The starting design was an antibody Fv, modelled against the ribonuclease P/MRP 25 kDa subunit from Percomorphaceae. Its VH loops lay across the target's strands, while CDR-H3 and VL met a nearby helix.

The target sequence was: MRVKEGSKIRNLLQFASDRMQGEGDSTRTAVRQVVFTGSGRGITKTITCVEILKRKVEGLHQLSKLYFKTVNEIWESPQQEAAALTVETTVPAICILLSKDPLDPQEPGYQPPHPQCS

The Fv began as: VH: QVQLVQSGAEVKKPGASVKLSCKASGYNFNESYINWVRQAPGQGLEWIGRILVVLGKPSYAQKFQGRATLTADESTSTAYMELSSLRSEDTAVYFCAREDLDQPFGALDYWGQGTLVTVSS VL: DIQMTQSPSSLSASVGDRVTITCRASQSISNELNWYQQKPGKAPKLLIYAASTLQSGVPSRFSGSGSGTDFTLTISSLQPEDFATYYCQQTLSLPWTFGQGTKVEIK

Predicted complex (target, then binder):
């Protein structure tokens, strides 16, 4: 699931929760894993979505990796005299895997399921 | 433009292994699954597995669990599939295909040209 | 695993005909179904995803419908370039599974 600055957290969470819990059909196989990605300003929202989902769905293991990706930006002159330019820029990005199945706790970026507190 | 270029045809004997490659270009390789699908001569499509490239995490169809190994090399933008203990029924064209991490799940939007693997006794 | 059954296995049609191909899932898959076109000696090409959403660059004569277990691919006016084999694929759960294919031939 790709998270952008304008993404609605409520919609993303509802979709992911429904897929992981098999809502509405007892014969339907629920997915065991979901992936969230976000870059630039979308990183914070990606992390927020994941933290909320881990509280909604018990027992989710997490594996996260930060990386950089190249995006093409089109730079347009504020004056009409210059042609538009395409510039490659490097932006930070995150990929977060959530899994009902155990993951290797020694793998960098691993986080255990959210503990149950009463 | 997105492109997947696969390695050349292979001829193998039963019991051997084969390692196929799939080089991606024109997009951020880390932001994808690479799926592997095979097609025996005159037959339909059979999914083998996929790898979440950025995390190096494969998933396999049960039929191939233990025989297939999926890997990815981020530095060369290349995915690999190794299939061991080859049998004559493994003769097929093997495709790699990109699956974007966004929705919908499982949409294979760009495919390699396919690699023919022939297993003959 | 979810089994996908296509019907018919093959058909003959003339240019300009309306062609309908069906796909049935062994259990409800909601709208988690894709359609592919494959020409001889070529890789498959994605036509439709999420049962009814047209992939970018696919002609509007292709349409998909259905939900649950029964799905349909329709070509409203068959063109010469549409002679190919068509596959459905379920994407509800791993492993991804495909229908056996429907070959569309000119007659």
């Amino acid at each position: 699931m790709r998270v952008k600055e304008g993404s609605k957290i409520r919609n993303l969470l509802q979709f992911a929760s429904d897929r992981m819990q098999g809502e509405g059909d007892s014969t339907r196989t629920a997915v065991r894993q979901v992936v969230f990605t976000g870059s630039g300003r979308g990183i914070t929202k990606t992390i927020t979505c994941v933290e909320i989902l881990k509280r909604k769905v018990e027992g989710l293991h997490q594996l996260s990796k930060l990386y950089f990706k190249t995006v093409n930006e089109i730079w347009e002159s504020p004056q009409q005299e210059a042609a538009a330019l395409t510039v490659e820029t490097t932006v930070p990005a995150i990929c977060i895997l959530l899994s009902k199945d155990p993951l290797d706790p020694q793998e960098p970026g691993y986080q255990p399921p959210h503990p149950q507190c009463s | 433009q997105v492109q997947l270029v696969q390695s050349g045809a292979e001829v193998k004997k039963p019991g051997a292994s084969v390692k196929l490659s799939c080089k991606a270009s024109g997009y951020n390789f880390n932001e994808s699954y690479i799926n592997w699908v095979r097609q025996a001569p005159g037959q339909g499509l059979e999914w083998i597995g996929r790898i979440l490239v950025v995390l190096g995490k494969p998933s396999y169809a049960q039929k191939f669990q233990g025989r297939a190994t999926l890997t990815a090399d981020e530095s060369t933008s290349t995915a690999y599939m190794e299939l061991s203990s080859l049998r004559s029924e493994d003769t097929a064209v093997y495709f790699c295909a990109r699956e974007d991490l966004d929705q919908p799940f499982g949409a294979l939007d760009y495919w390699g040209q396919g690699t023919l693997v022939t297993v003959s006794s | 695993d979810i089994q996908m059954t296509q019907s018919p296995s093959s058909l003959s049609a003339s240019v300009g005909d309306r062609v309908t191909i069906t796909c049935r899932a062994s259990q409800s898959i909601s709208n988690e179904l894709n359609w592919y076109q494959q020409k001889p000696g070529k890789a498959p090409k994605l036509l439709i995803y999420a049962a009814s959403t047209l992939q970018s660059g696919v002609p509007s004569r292709f349409s998909g419908s259905g939900s649950g277990t029964d799905f349909t691919l329709t070509i409203s006016s068959l063109q010469p370039e549409d002679f190919a084999t068509y596959y459905c694929q379920q994407t509800l759960s791993l492993p991804w599974t495909f229908g056996q294919g429907t070959k569309v031939e000119i007659k």

I'll number sequentially along each chain and label binder residues VH or VL, so unlabelled residues are the target's. VH Val54 and VH Leu55 rested on the strands around Lys65 and Cys95. VH Glu31 formed salt bridges with Arg2 and Lys69, and VL Glu32 paired with Arg19 on the helix. Every structure here, and every gain, loss or tie, was computed rather than measured.

We began with VH Asn28 to Lys and VH Leu101 to Phe, which greatly weakened predicted binding. VH Asn28 had hydrogen-bonded to the Thr70 backbone, and VH Leu101, in CDR-H3, had grazed Met1, Val35 and Thr37. The variant could not be placed reliably, so there were no new contacts to explain the loss.

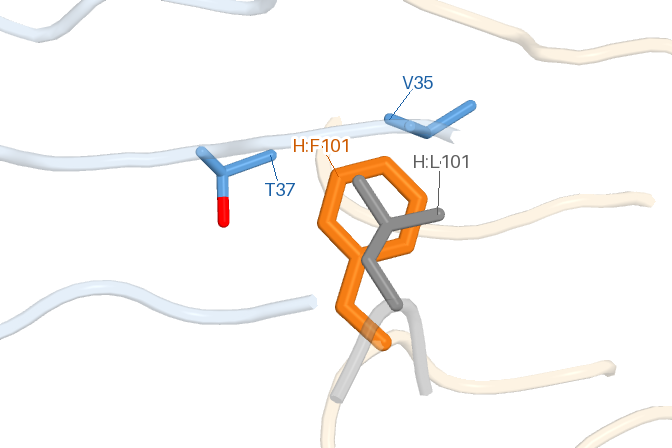
Here is VH Leu101 to Phe near Val35 and Thr37, with the old side chain gray, the new one orange and target residues blue. These views use one predicted model apiece and draw its polar contacts as dashes; some don't hold up in repeat predictions, and the text doesn't count them.

On the next prediction, VH Leu101 to Asn with VL Thr91 to Lys made binding about the same. The small polar amide hydrogen-bonded to the Met1 backbone, while the lysine only brushed Arg19, as the threonine had. VH Phe105 moved from Arg19 to Phe15. The rearrangement brought no clear advantage, and the starting design stayed.

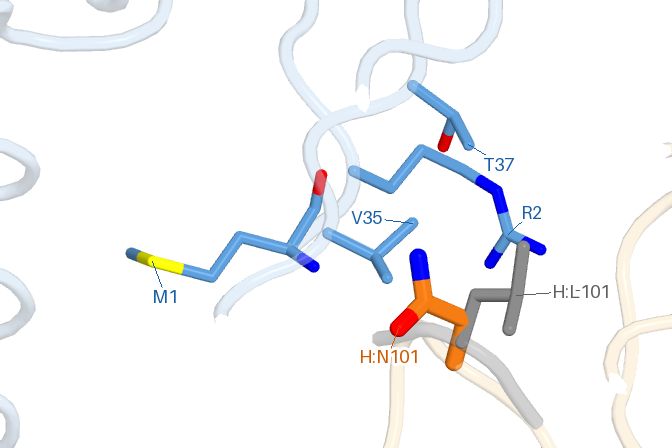
VH Leu101 to Asn is shown beside Met1, Arg2, Val35 and Thr37.

After VH Leu55 to Ile and VH Leu101 to Glu, the binder was predicted to hold on far more loosely than the starting design. VH Leu55 had nestled against Leu63, Lys65, Cys95 and Leu97. Different branching there, or a charge near nonpolar Val35, may have fitted poorly, but no trustworthy structure emerged to check either idea.

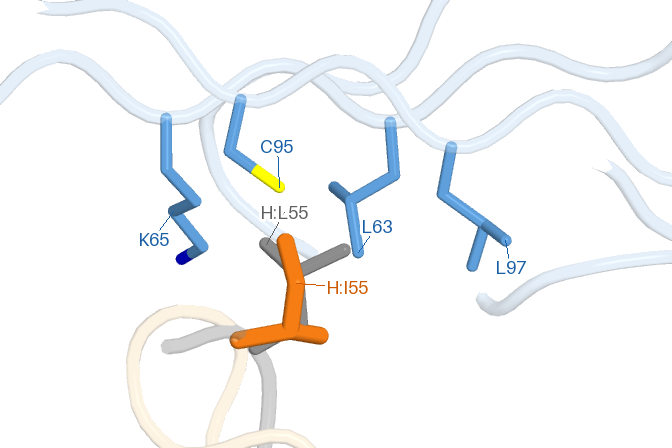
This view shows VH Leu55 to Ile with Leu63, Lys65, Cys95 and Leu97.

Here's what VH Tyr33 to Arg, VL Ser30 to Trp and VL Ser93 to Leu did together: they raised predicted affinity sharply. VL Ser30, in CDR-L1, had lacked a lasting partner, whereas the broad tryptophan ring lay against Asp18 and Arg19. VL Leu93 turned a glancing touch on Thr29 into packing against Thr29 and Val31. VH Arg33, like the tyrosine, only skimmed Val35. Elsewhere, VH Pro104 settled onto Met1 and Phe15, and VH Asp100 lost its salt bridge to Arg2. Extra buried surface from VL plausibly helped, though no replacement was tested alone. This became the best design so far.

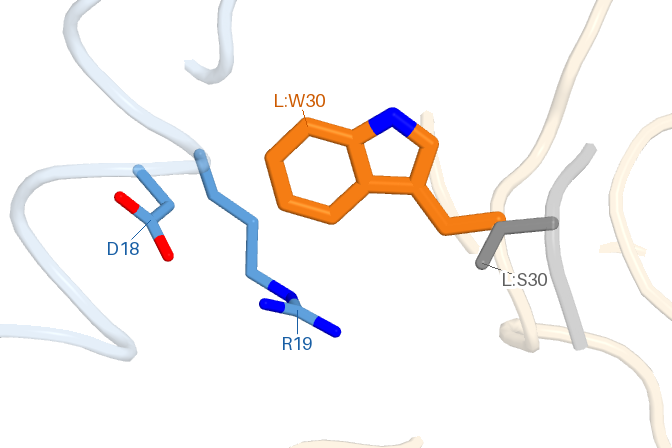
VL Ser30 to Trp appears with Asp18 and Arg19.

The next step, VH Asp102 to Gln with VH Pro104 to Leu, weakened computed affinity substantially. The glutamine still touched and hydrogen-bonded to Arg2, but being neutral it could not keep the aspartate's salt bridge. The leucine retained Phe15 and lost Met1, and VH Phe105 came off Phe15. CDR-H3 may have depended on the charge, on proline's rigidity, or on both.

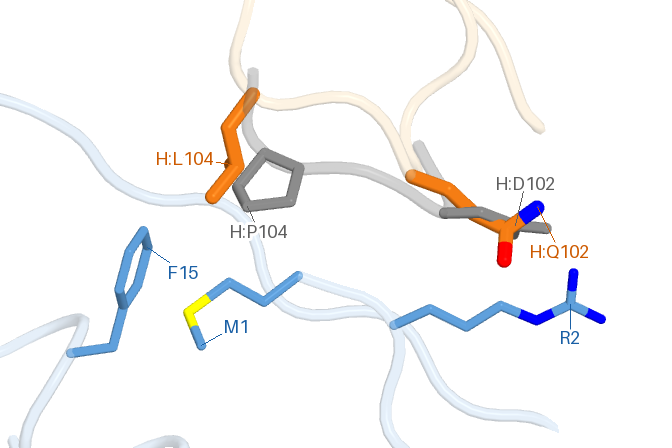
VH Pro104 to Leu and VH Asp102 to Gln are drawn with Met1, Arg2 and Phe15.

Putting VH Asn28 to Phe and VL Glu32 to Asp into the binder strengthened its modelled binding. In CDR-H1, the phenylalanine gave up the hydrogen bond to Thr70, stayed against Lys69 and reached Tyr67, a natural partner for an aromatic ring. The shorter VL acid kept the salt bridge to Arg19. VH Asp102 also gained a backbone hydrogen bond with Arg2, so the benefit had several possible sources. Both replacements were carried forward.

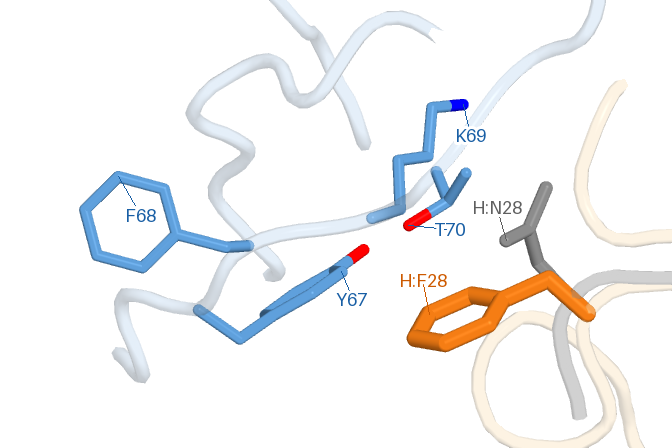
Here is VH Asn28 to Phe alongside Tyr67, Phe68, Lys69 and Thr70.

By the following prediction, VH Asn30 to Leu and VH Gln103 to Pro made binding weaker. Neither original residue had a persistent contact at this stage, and both newcomers found one, the leucine on Tyr67 and the proline on Met1. However, Lys65 lost its packing with VH Val54 and its salt bridge with the framework residue VH Glu74. Those losses may have outweighed the gains, and the pair was dropped.

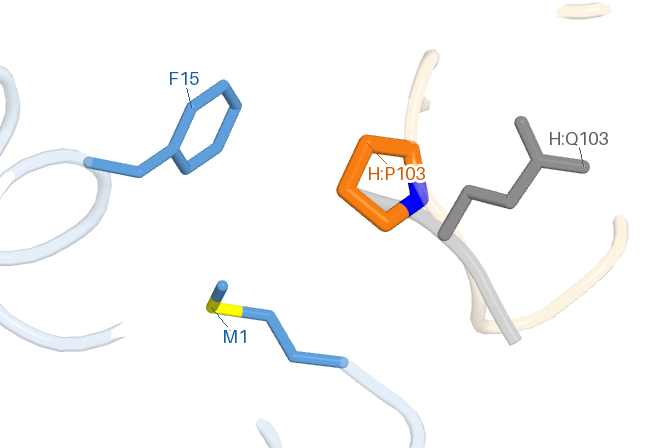
VH Gln103 to Pro is shown near Met1 and Phe15.

After VH Phe105 to Val and VL Asn31 to Lys, the expected grip was much looser than that of the best design so far. The small valine lost the ring's contact with Phe15, and the lysine lost the asparagine's hydrogen bond to Arg19. Backbone hydrogen bonds from CDR-H3 to Met1 and Arg2 also disappeared, suggesting a less securely seated loop.

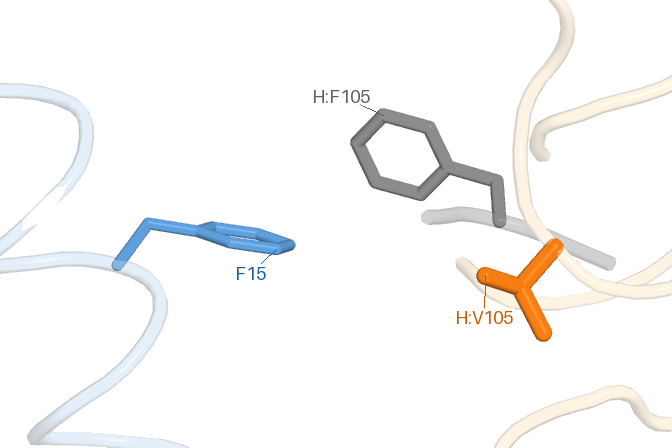
This close-up shows VH Phe105 to Val with Phe15.

What did VH Val54 to Pro and VH Phe105 to Val do together? They lowered predicted affinity. In CDR-H2, the proline kept the backbone hydrogen bond to Lys65 and the contact with Cys95, but no longer lay against Lys65 or Tyr67. VH Val105 again failed to engage Phe15. Packing thinned on both strands and helix, and either could have mattered.

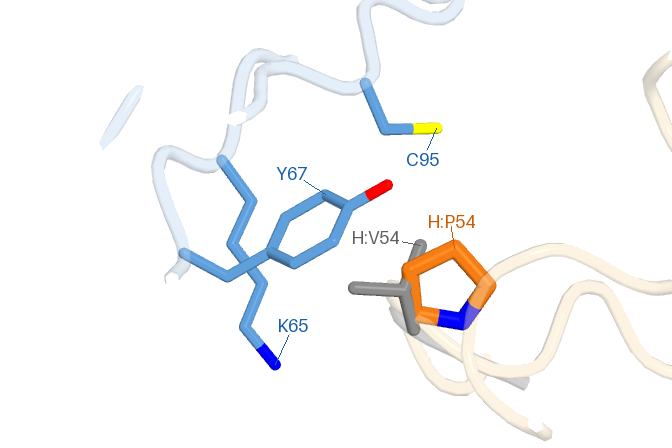
VH Val54 to Pro appears among Lys65, Tyr67 and Cys95.

As for VH Gln103 to Pro with VH Phe105 to Val, that step cut computed affinity severely. Unlike the glutamine, the new proline touched Met1 and Phe15, but its neighbour VH Pro104 lost both, and the valine found no stable partner. The new contacts seemed to displace existing ones rather than add to them.

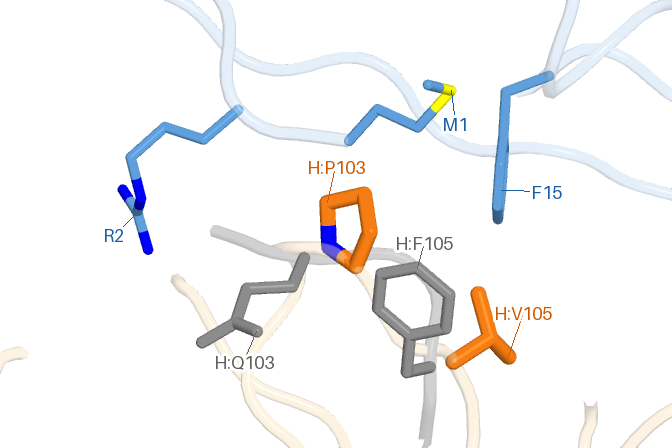
VH Gln103 to Pro and VH Phe105 to Val are shown with Met1, Arg2 and Phe15.

Combining VH Val54 to Pro with VH Gln103 to Pro greatly weakened predicted binding. VH Pro54 shed the valine's packing on Lys65 and Tyr67, VH Pro103 picked up Phe15, and the binder shifted on the target. VH Leu101 left Thr37 and VH Pro104 left Met1. So keeping VH Phe105 was not enough to offset these prolines, and the best design so far was unchanged.

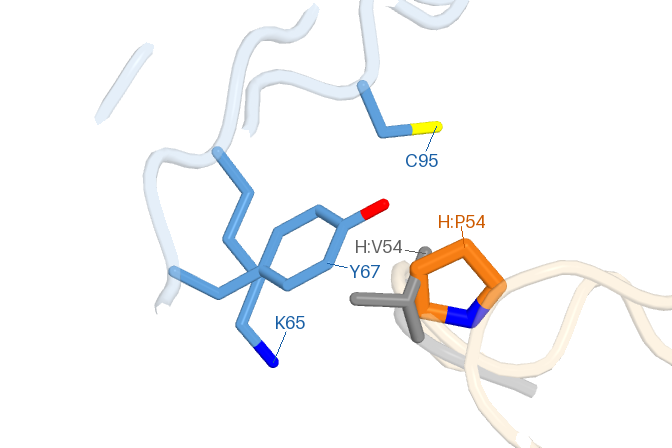
Here VH Val54 to Pro is drawn beside Lys65, Tyr67 and Cys95.

On the next prediction, VH Leu55 to Phe and VL Asn31 to Lys made binding stronger. The leucine had been touching Lys65, Cys95 and Leu97, and the larger ring also covered Leu63 and Ser64. The lysine gave up the hydrogen bond to Arg19, but VH Pro104 formed one through its backbone, and VL Trp30 spread onto Gly22 and Arg28. Fuller coverage of a largely nonpolar patch was a plausible cause, although the lysine's share was never isolated. Both replacements were kept.

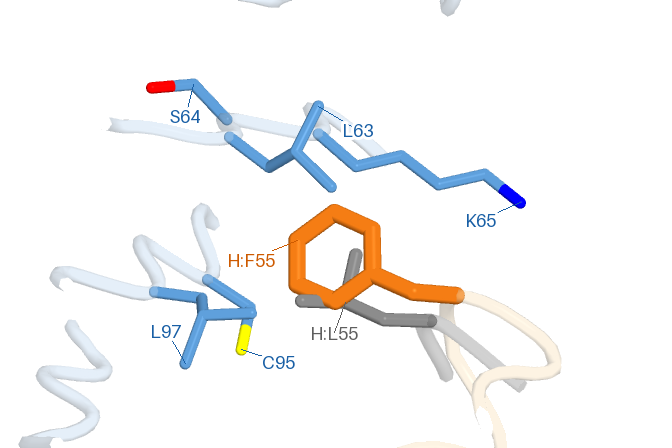
VH Leu55 to Phe is shown with Leu63, Ser64, Lys65, Cys95 and Leu97.

After VH Phe28 to Tyr, VH Phe55 to Leu and VL Trp30 to Ser, the modelled hold was looser than that of the best design so far. The tyrosine kept Lys69 but traded packing on Tyr67 for a hydrogen bond to the Phe68 backbone. The leucine lost Ser64, and the serine kept none of the tryptophan's contacts along the helix and adjoining loop. That fitted a role for large rings, without showing which replacement cost most.

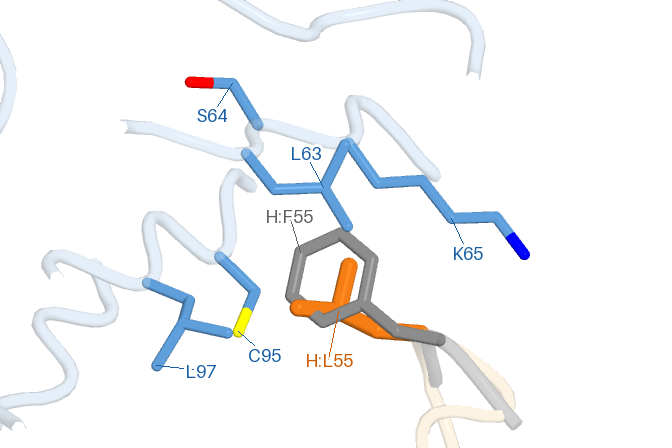
This view shows VH Phe55 to Leu with Leu63, Ser64, Lys65, Cys95 and Leu97.

Here's what VH Val54 to Pro and VH Gln103 to Pro did in the design carrying VH Phe55 and VL Lys31: they lowered expected affinity. VH Pro54 again lost packing on Lys65 and Tyr67. VH Pro103 gained Met1 and Phe15, while VH Pro104 lost Met1 and VH Leu101 lost Thr37. Much the same trade had appeared before, and it was not kept.

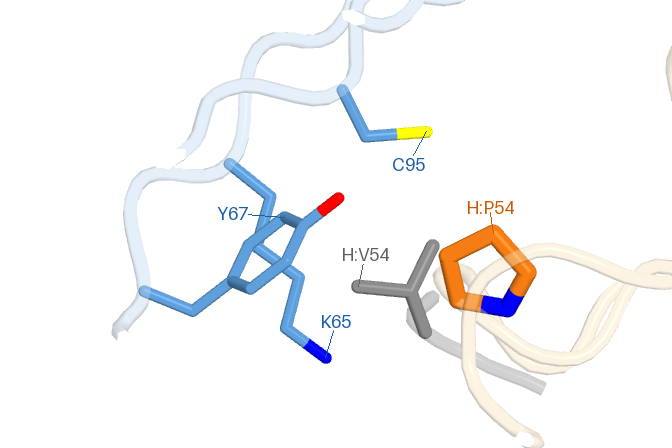
VH Val54 to Pro is pictured with Lys65, Tyr67 and Cys95.

The best design overall therefore carried VH Asn28 to Phe, VH Tyr33 to Arg and VH Leu55 to Phe, with VL Ser30 to Trp, VL Asn31 to Lys, VL Glu32 to Asp and VL Ser93 to Leu. It was predicted to bind far better than the start, through a confidently modelled interface.

Its sequence was: VH: QVQLVQSGAEVKKPGASVKLSCKASGYFFNESRINWVRQAPGQGLEWIGRILVVFGKPSYAQKFQGRATLTADESTSTAYMELSSLRSEDTAVYFCAREDLDQPFGALDYWGQGTLVTVSS VL: DIQMTQSPSSLSASVGDRVTITCRASQSIWKDLNWYQQKPGKAPKLLIYAASTLQSGVPSRFSGSGSGTDFTLTISSLQPEDFATYYCQQTLLLPWTFGQGTKVEIK

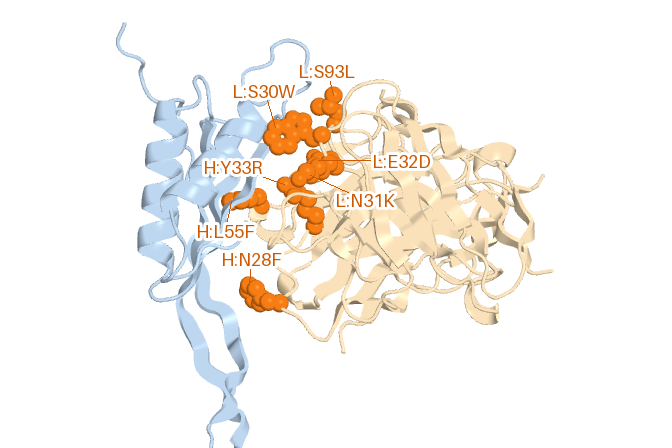
The whole final complex is shown with the target pale blue, the binder pale orange and side chains that differ from the start as orange spheres.

So what did this target want? On the strands, the predictions favored broad nonpolar packing: VH Phe28 against Tyr67 and Lys69, and VH Val54 with VH Phe55 around Lys65 and Cys95. On the helix and adjoining loop, they favored a large aromatic at VL 30, leucine at VL 93, and VH Pro104 with VH Phe105 against Phe15. The favored designs also kept acids facing the target's basic residues, with VH Glu31 and VH Asp102 at Arg2, VH Glu74 at Lys65 and VL Asp32 at Arg19, while VH Lys57 paired with Glu107.

The predictions disfavored designs with proline at VH 54 or VH 103, valine at VH 105, or the joint loss of VH Asp102 and VH Pro104. Those with phenylalanine or glutamate at VH 101 also fared badly, though asparagine was tolerated. Because replacements always came in groups, each preference remains an inference, but the predictions generally favored adding packing while keeping CDR-H2 and CDR-H3 seated.